# Shaping a minibinder for a loop-rich site on a DUF4251 protein

This site on a DUF4251 domain-containing protein poses a mixed chemical problem. Aromatic and aliphatic side chains lie among acidic ones, beside loops with exposed backbone. A binder has to cover the greasy parts while leaving the polar groups with water or a hydrogen-bond partner.

Target sequence: MRKQAITAVMLGYFTACLGQGPWKLNLHCQEENINLKLDLYEESISVPGLEDFGPMNGFLGGNIYGVWYVAGFDIKNERSANITIANDLGSEDQKLTLTQTSDSTYMLKFLGHNFVKRVQGKKLVKIPSEMEMRVKPL

Starting binder, 78 residues: SNEEILESLASRIPDIISRYGETAKELERVEKEKAEHDPESEELADEIDELENEQDGLVIMYNLARKRQKKVKKEMAQ

Co-folded model of the target and the binder:
């Protein structure tokens, strides 16, 4: 029956869209104007300036010096992941934790020495080592 | 195109290798300076840490470039 088939297709599509896990994300920190795009389930994200490397697990960008692609990750549990990002300009890596703090917020914490910086005048200045990130539409 | 991707990667790989070599020379210089003149220097220790981190990033980028190169070549062989 066409009605049943349409309903099943719509429910399947709707469930797939809403059933995205906690590690396919578009995150934004408004105070710092910093974005983090992630897909830890598959390499689906094109990183600006690194398109020749093919799709990756994500990147950190926005008001920072360079674009930091996701080089590795370890999902610890349903609310926490360890992520390694690397800079294509300075060839540095940076470890961070990403912890879900509500349905719509995540806390990003840089681990150890913070290598992520922004241009301020003629200097590179470290960004905050912790920031609250809000979920945005994909 | 696959050909354009391979040309871009062929350009990146020698650059990464050159940057690694330059970083290795600078690391050797700073390590020697610290050991010989101020072994307890926090400033020089921070510089060493930054250079080692840069080397780690270059290795990651090199491996990524090689992985992509192999994948594209394999796709072209089909």
């Amino acid at each position: 029956m066409r009605k049943q088939a349409i309903t099943a297709v719509m429910l399947g599509y709707f469930t797939a869209c809403l059933g995205q896990g906690p590690w396919k994300l578009n995150l934004h920190c408004q105070e710092e104007n910093i974005n983090l795009k992630l897909d830890l389930y598959e390499e689906s994200i094109s990183v600006p300036g690194l398109e020749d490397f093919g799709p990756m697990n994500g990147f950190l960008g926005g008001n920072i010096y360079g674009v930091w692609y996701v080089a590795g990750f370890d999902i610890k549990n349903e609310r926490s992941a360890n992520i390694t990002i690397a800079n294509d300009l300075g060839s540095e890596d940076q470890k961070l934790t990403l912890t879900q703090t509500s349905d719509s917020t995540y806390m990003l914490k840089f681990l150890g020495h913070n290598f992520v910086k922004r241009v301020q005048g003629k200097k590179l200045v470290k960004i905050p080592s912790e920031m609250e990130m809000r979920v945005k539409p994909l | 195109s696959n050909e354009e991707i391979l040309e871009s990667l062929a350009s990146r790989i020698p650059d990464i290798i050159s940057r690694y070599g330059e970083t290795a020379k600078e690391l050797e210089r700073v390590e020697k300076e610290k050991a010989e003149h101020d072994p307890e220097s926090e400033e020089l220790a921070d510089e060493i840490d930054e250079l080692e981190n840069e080397q780690d990033g270059l290795v990651i980028m090199y491996n990524l470039a090689r992985k992509r190169q192999k994948k594209v070549k394999k796709e072209m062989a089909q």

All structures and outcomes here are computed predictions, untested by experiment.

At the start, the binder's helix 1 meets the target around D52, while helix 2 runs past target S91, Y69 and F53. Every mutation is in the binder, and each mutant is compared with the reference, the best design so far.

## 1. L58V and K67R

Q: In helix 2, L58 rests against target S91 and shares a backbone hydrogen bond with it, while K67 grazes target E43. What do L58V and K67R do together?

A: The pair is predicted to be beneficial, and this mutant becomes the reference. The backbone of V58 bonds to target G90, and R67 forms a salt bridge with E43. Arginine's broad charged tip may engage the acid more readily, but neither mutation is tested alone.

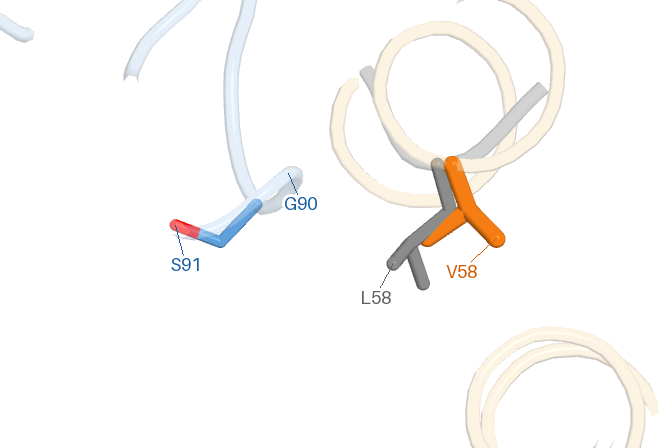
L58V near target G90 and S91, with the old side chain gray, the new one orange and target residues blue. Here and below, any dashes link polar atoms that lie close in one sampled model; the text goes by what most predictions agree on, which may be fewer bonds.

## 2. L9E

Q: L9, in helix 1, lies against target D52 and F53. How does L9E fare?

A: It is predicted to be strongly deleterious, and L9 stays. The mutant cannot be placed reliably on the target. A likely reason is that a charged group is costly to shield from water where leucine sits comfortably, and the nearby D52 may add repulsion.

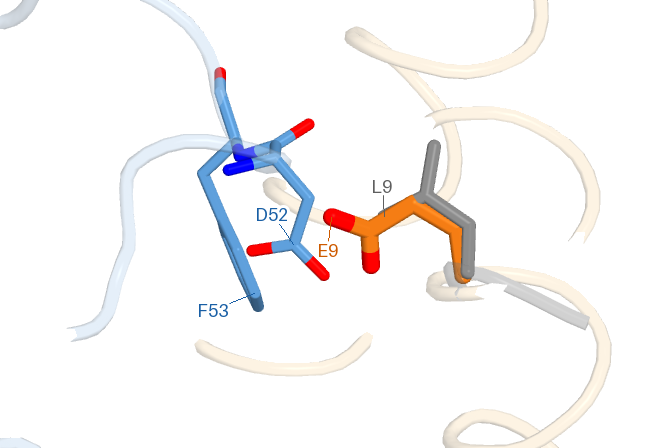
L9E laid onto the earlier design's pose, beside target D52 and F53.

## 3. R68K

Q: R68, in helix 2, leans on target F53 and G54. What follows from R68K?

A: The mutation is predicted to destabilize the complex severely and is dropped. No dependable binding arrangement emerges. Since lysine keeps the positive charge, the position seems to need something more, perhaps arginine's reach and its flat guanidinium group, which can lie against rings and peptide bonds.

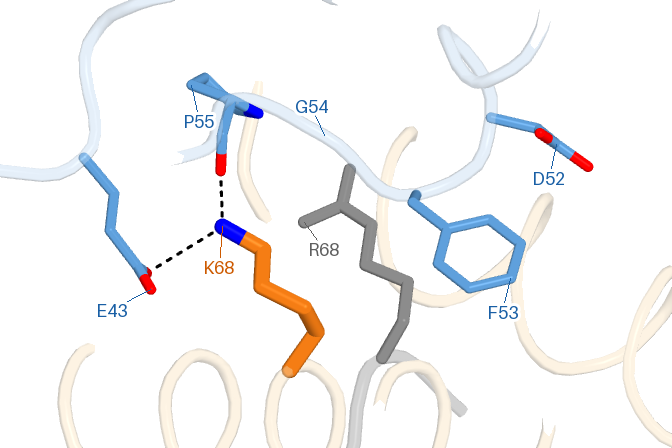
R68K with target E43, D52, F53, G54 and P55.

## 4. R19A and L64A

Q: R19 in helix 1 hydrogen-bonds to the backbone of target L89 and G90, and L64 in helix 2 contacts target F53 and Y69. What happens with R19A and L64A?

A: A large destabilization is predicted, so the reference stands. The binder's placement becomes uncertain. Alanine removes both a hydrogen-bond donor and nonpolar cover for the aromatic rings, and either loss, or both, could be responsible.

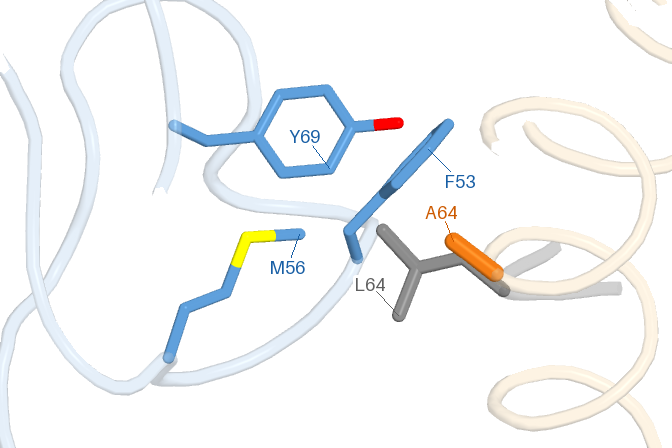
L64A with target F53, M56 and Y69.

## 5. L64V

Q: What does L64V alone do to the contact with target F53 and Y69?

A: The effect is predicted to be neutral, and leucine is retained. V64 still touches F53 and meets target M56 in place of Y69, while binder R12 loses its close packing with target D52. A smaller hydrophobic side chain apparently suffices, perhaps because one nonpolar contact replaces another.

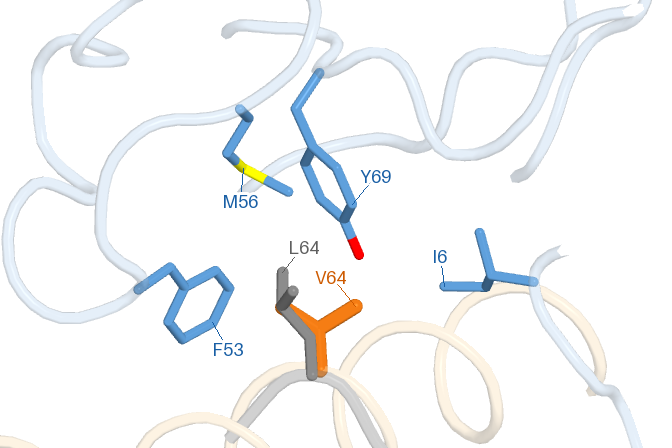
L64V with target I6, F53, M56 and Y69.

## 6. G57V

Q: G57, in helix 2, only brushes target G90. What is the effect of G57V?

A: It is predicted to stabilize the complex greatly and is carried forward. V57 nestles against target G90, S91, E92 and D93, although binder N53 gives up its hydrogen bond to the D93 backbone and its contact with target F115. Valine probably fills space that glycine leaves empty, and replacing a flexible glycine may also steady the helix.

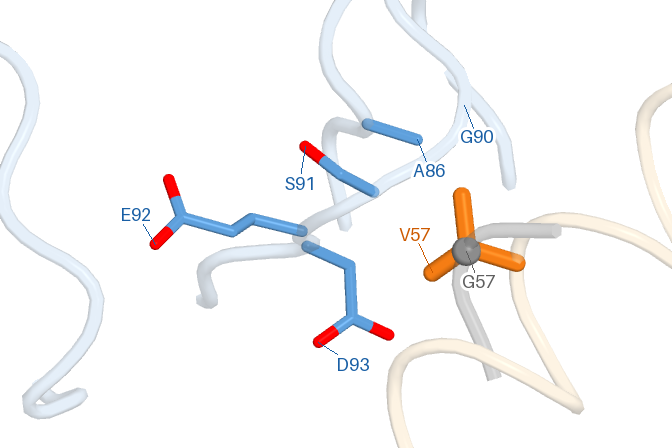
G57V with target A86, G90, S91, E92 and D93.

## 7. R12K and A65V

Q: R12 in helix 1 lies against target D52 and F53, forms a salt bridge with D52 and hydrogen-bonds to the backbone of target G49. A65 in helix 2 also touches F53. How do R12K and A65V fare?

A: Together they are predicted to be highly deleterious, and neither is kept. The modelled complex is too uncertain to read contacts from. Lysine may be unable to bridge acid and backbone as arginine does, or valine may crowd F53; this mutant cannot separate the two.

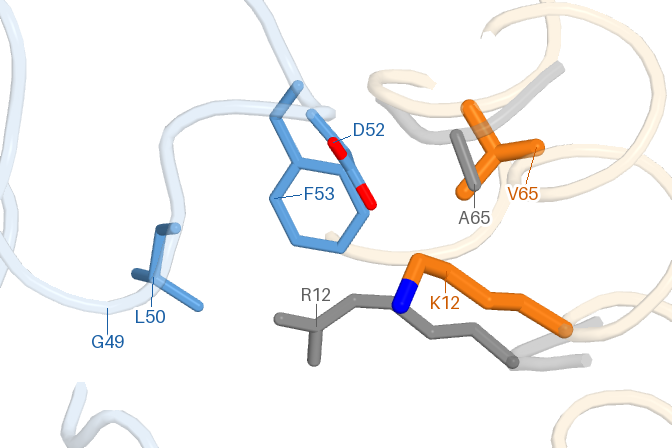
R12K and A65V with target G49, L50, D52 and F53.

## 8. L9A and R68P

Q: In the current reference, L9 contacts target D52, and R68 covers target F53 and G54. What comes of L9A with R68P?

A: The prediction is a severe loss of stability for the complex, leaving the reference unchanged. No clear docking position is found. Proline removes the arginine side chain and tends to disrupt helices, while alanine shortens the reach of position 9. Both may contribute.

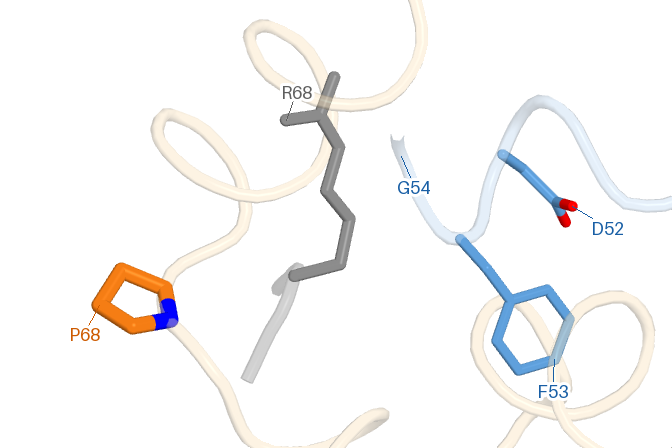
R68P laid onto the earlier design's pose, near target D52, F53 and G54.

## 9. R68H

Q: R68H puts a ring where arginine meets target F53 and G54. What is the result?

A: Histidine is predicted to be strongly deleterious, so R68 remains. The mutant has no trustworthy fit to the target. Histidine is flat but short and mostly uncharged, whereas lysine is charged but not flat, suggesting that arginine's combination of length, shape and charge matters.

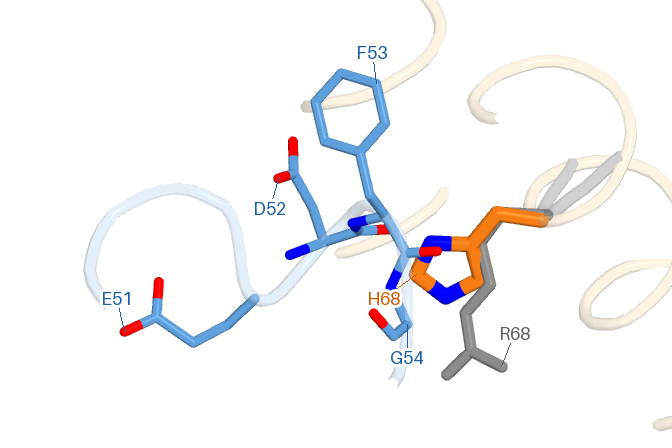
R68H laid onto the earlier design's pose, near target E51, D52, F53 and G54.

## 10. M61F

Q: M61, in helix 2, sits against target F53, L89 and G90. What does M61F change?

A: This mutation is predicted to stabilize the complex and joins the reference. F61 keeps those neighbors and also reaches target L50 and Y69, while binder V58 regains its backbone hydrogen bond with G90. The broad, rigid ring probably fills this hydrophobic patch more fully than flexible methionine.

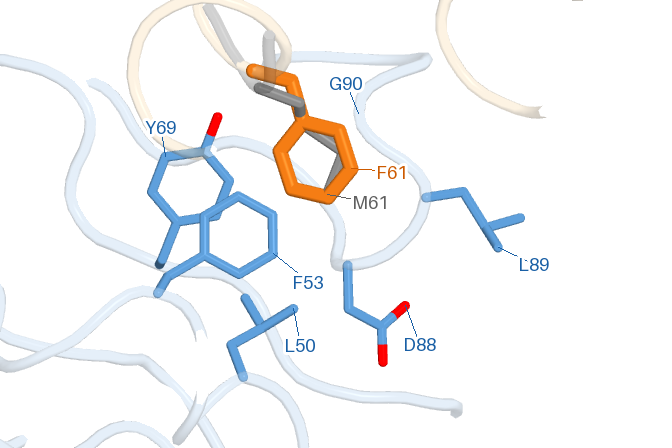
M61F with target L50, F53, Y69, D88, L89 and G90.

## 11. L9K

Q: L9 still rests against the acidic target residue D52. How does L9K turn out?

A: It is predicted to destabilize the complex sharply and is set aside. The binder has no well-defined position, so there is no evidence of a new salt bridge. With both charges disfavored, leucine's nonpolar character is probably what counts, whether at the interface or within the binder's own fold.

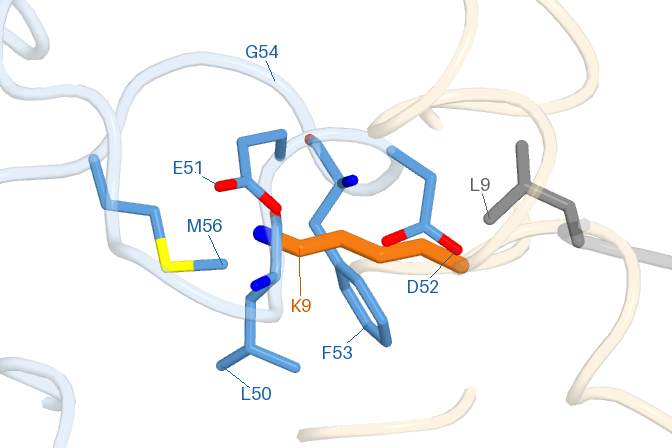
L9K laid onto the earlier design's pose, with target residues including E51, D52 and F53.

## 12. E54F

Q: E54, in helix 2, makes only glancing contact with target S91. What does E54F bring?

A: A strongly deleterious effect is predicted, and E54 is kept. F54 spreads over target G90 through D93, and binder V57 and L64 pick up target A71 and M56, respectively. In helix 1, however, L9 and R12 lose their packing with target D52, and R12 loses its hydrogen bond to target G49. The ring may shift the binder, gaining contacts at the expense of more valuable ones.

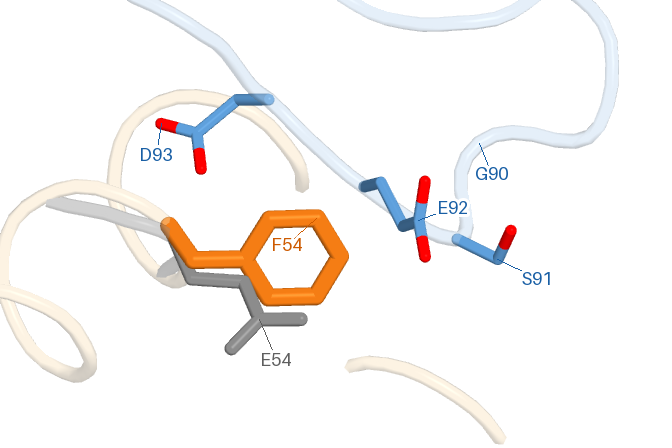
E54F with the old binder laid onto the new pose, beside target G90, S91, E92 and D93.

## 13. A35S and E50D

Q: Neither A35 in helix 1 nor E50 in helix 2 touches the target consistently. What do A35S and E50D do?

A: They are predicted to be neutral and are not adopted. S35 stays clear of the target, and D50 just skims target H113. Such mild changes outside the main contact area probably disturb little.

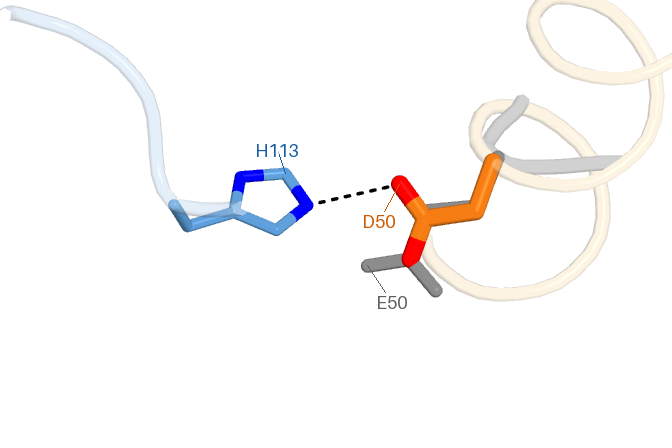
E50D near target H113.

## 14. Q55K

Q: Q55, in helix 2, has no lasting contact with the target. What happens when Q55K adds a positive charge?

A: Predicted stability is essentially unchanged, and the reference holds. K55 finds no regular partner either. Even at an acidic site, extra charge seems to offer little without an acid close by.

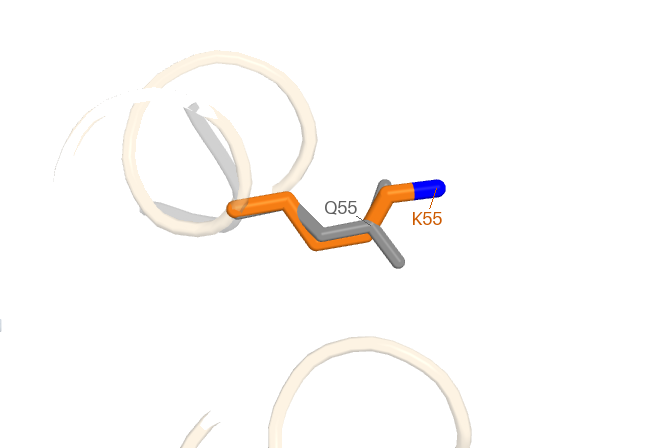
Q55K, with no target residue close enough to be drawn.

## 15. E50D

Q: E50 lacks a consistent partner on the target. How does E50D behave on its own?

A: It is predicted to be neutral, so glutamate stays. D50 makes no persistent contact here, which suggests that its earlier brush with target H113 is incidental.

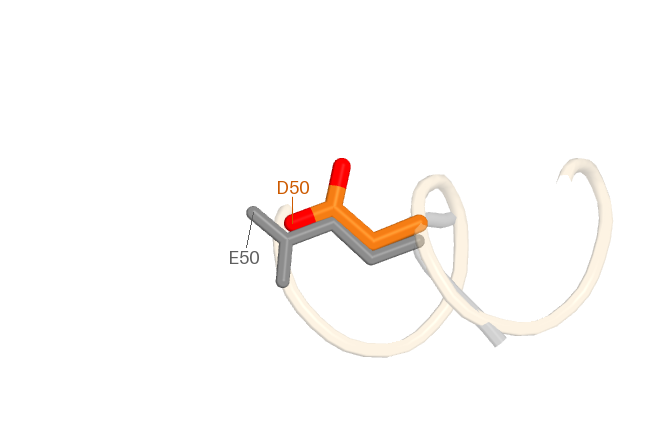
E50D, with no target residue near enough to show.

## 16. P14I and V58L

Q: P14 in helix 1 has no regular target contact, and V58 shares a backbone hydrogen bond with target G90. What follows from P14I with V58L, which restores the original leucine?

A: The combination is predicted to be neutral and is not carried forward. L58 keeps the bond to G90, plausibly because it needs only backbone atoms, while binder R19 loses contact with target S91. Position 58 appears to accept either side chain, although P14I could mask a difference.

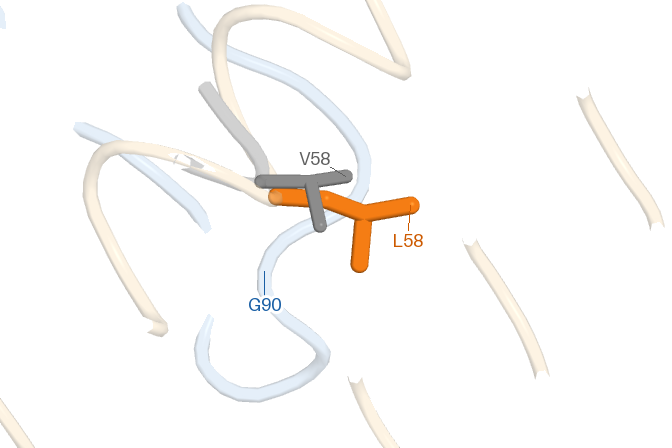
V58L beside target G90.

## The resulting design

The best design overall is mutant 10, which carries G57V, L58V, M61F and K67R. It is predicted to form a much more stable complex than the starting binder, and its interface is modelled with confidence.

Final sequence: SNEEILESLASRIPDIISRYGETAKELERVEKEKAEHDPESEELADEIDELENEQDVVVIFYNLARRRQKKVKKEMAQ

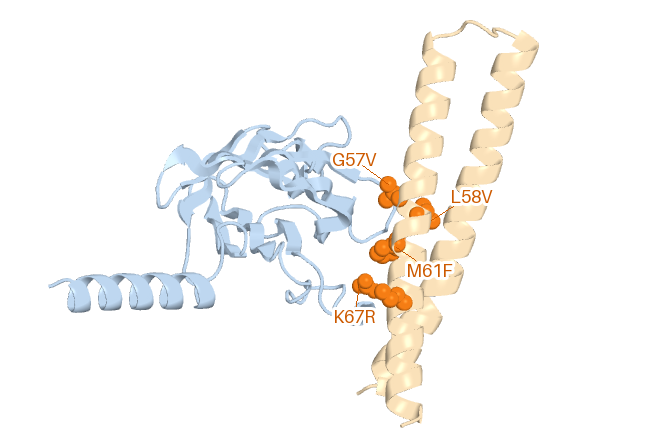
The whole final complex, with the target pale blue, the binder pale orange and side chains that differ from the start as orange spheres.

## What this target wants from a binder

The predictions favor surrounding target F53 with binder R12, F61, L64, A65 and R68. An aromatic ring suits position 61, leucine or valine serves at 64, and 68 prefers arginine to lysine or histidine. Along the target's G90 to D93 stretch, they favor valine over glycine at binder position 57, next to a backbone hydrogen bond from 58.

Arginines meet the target's acids, with binder R12 pairing with D52 and R67 with E43, though neither contribution is isolated. Binder position 9 is best left as nonpolar leucine, despite the acid beside it.

The predictions argue against either charge at 9, replacing R68, and phenylalanine at 54, as well as the pairs R12K with A65V and R19A with L64A. The mutations tried at 14, 35, 50 and 55 offer little. Added bulk appears most useful where it fills a gap while leaving helix 1 seated against target G49 and D52.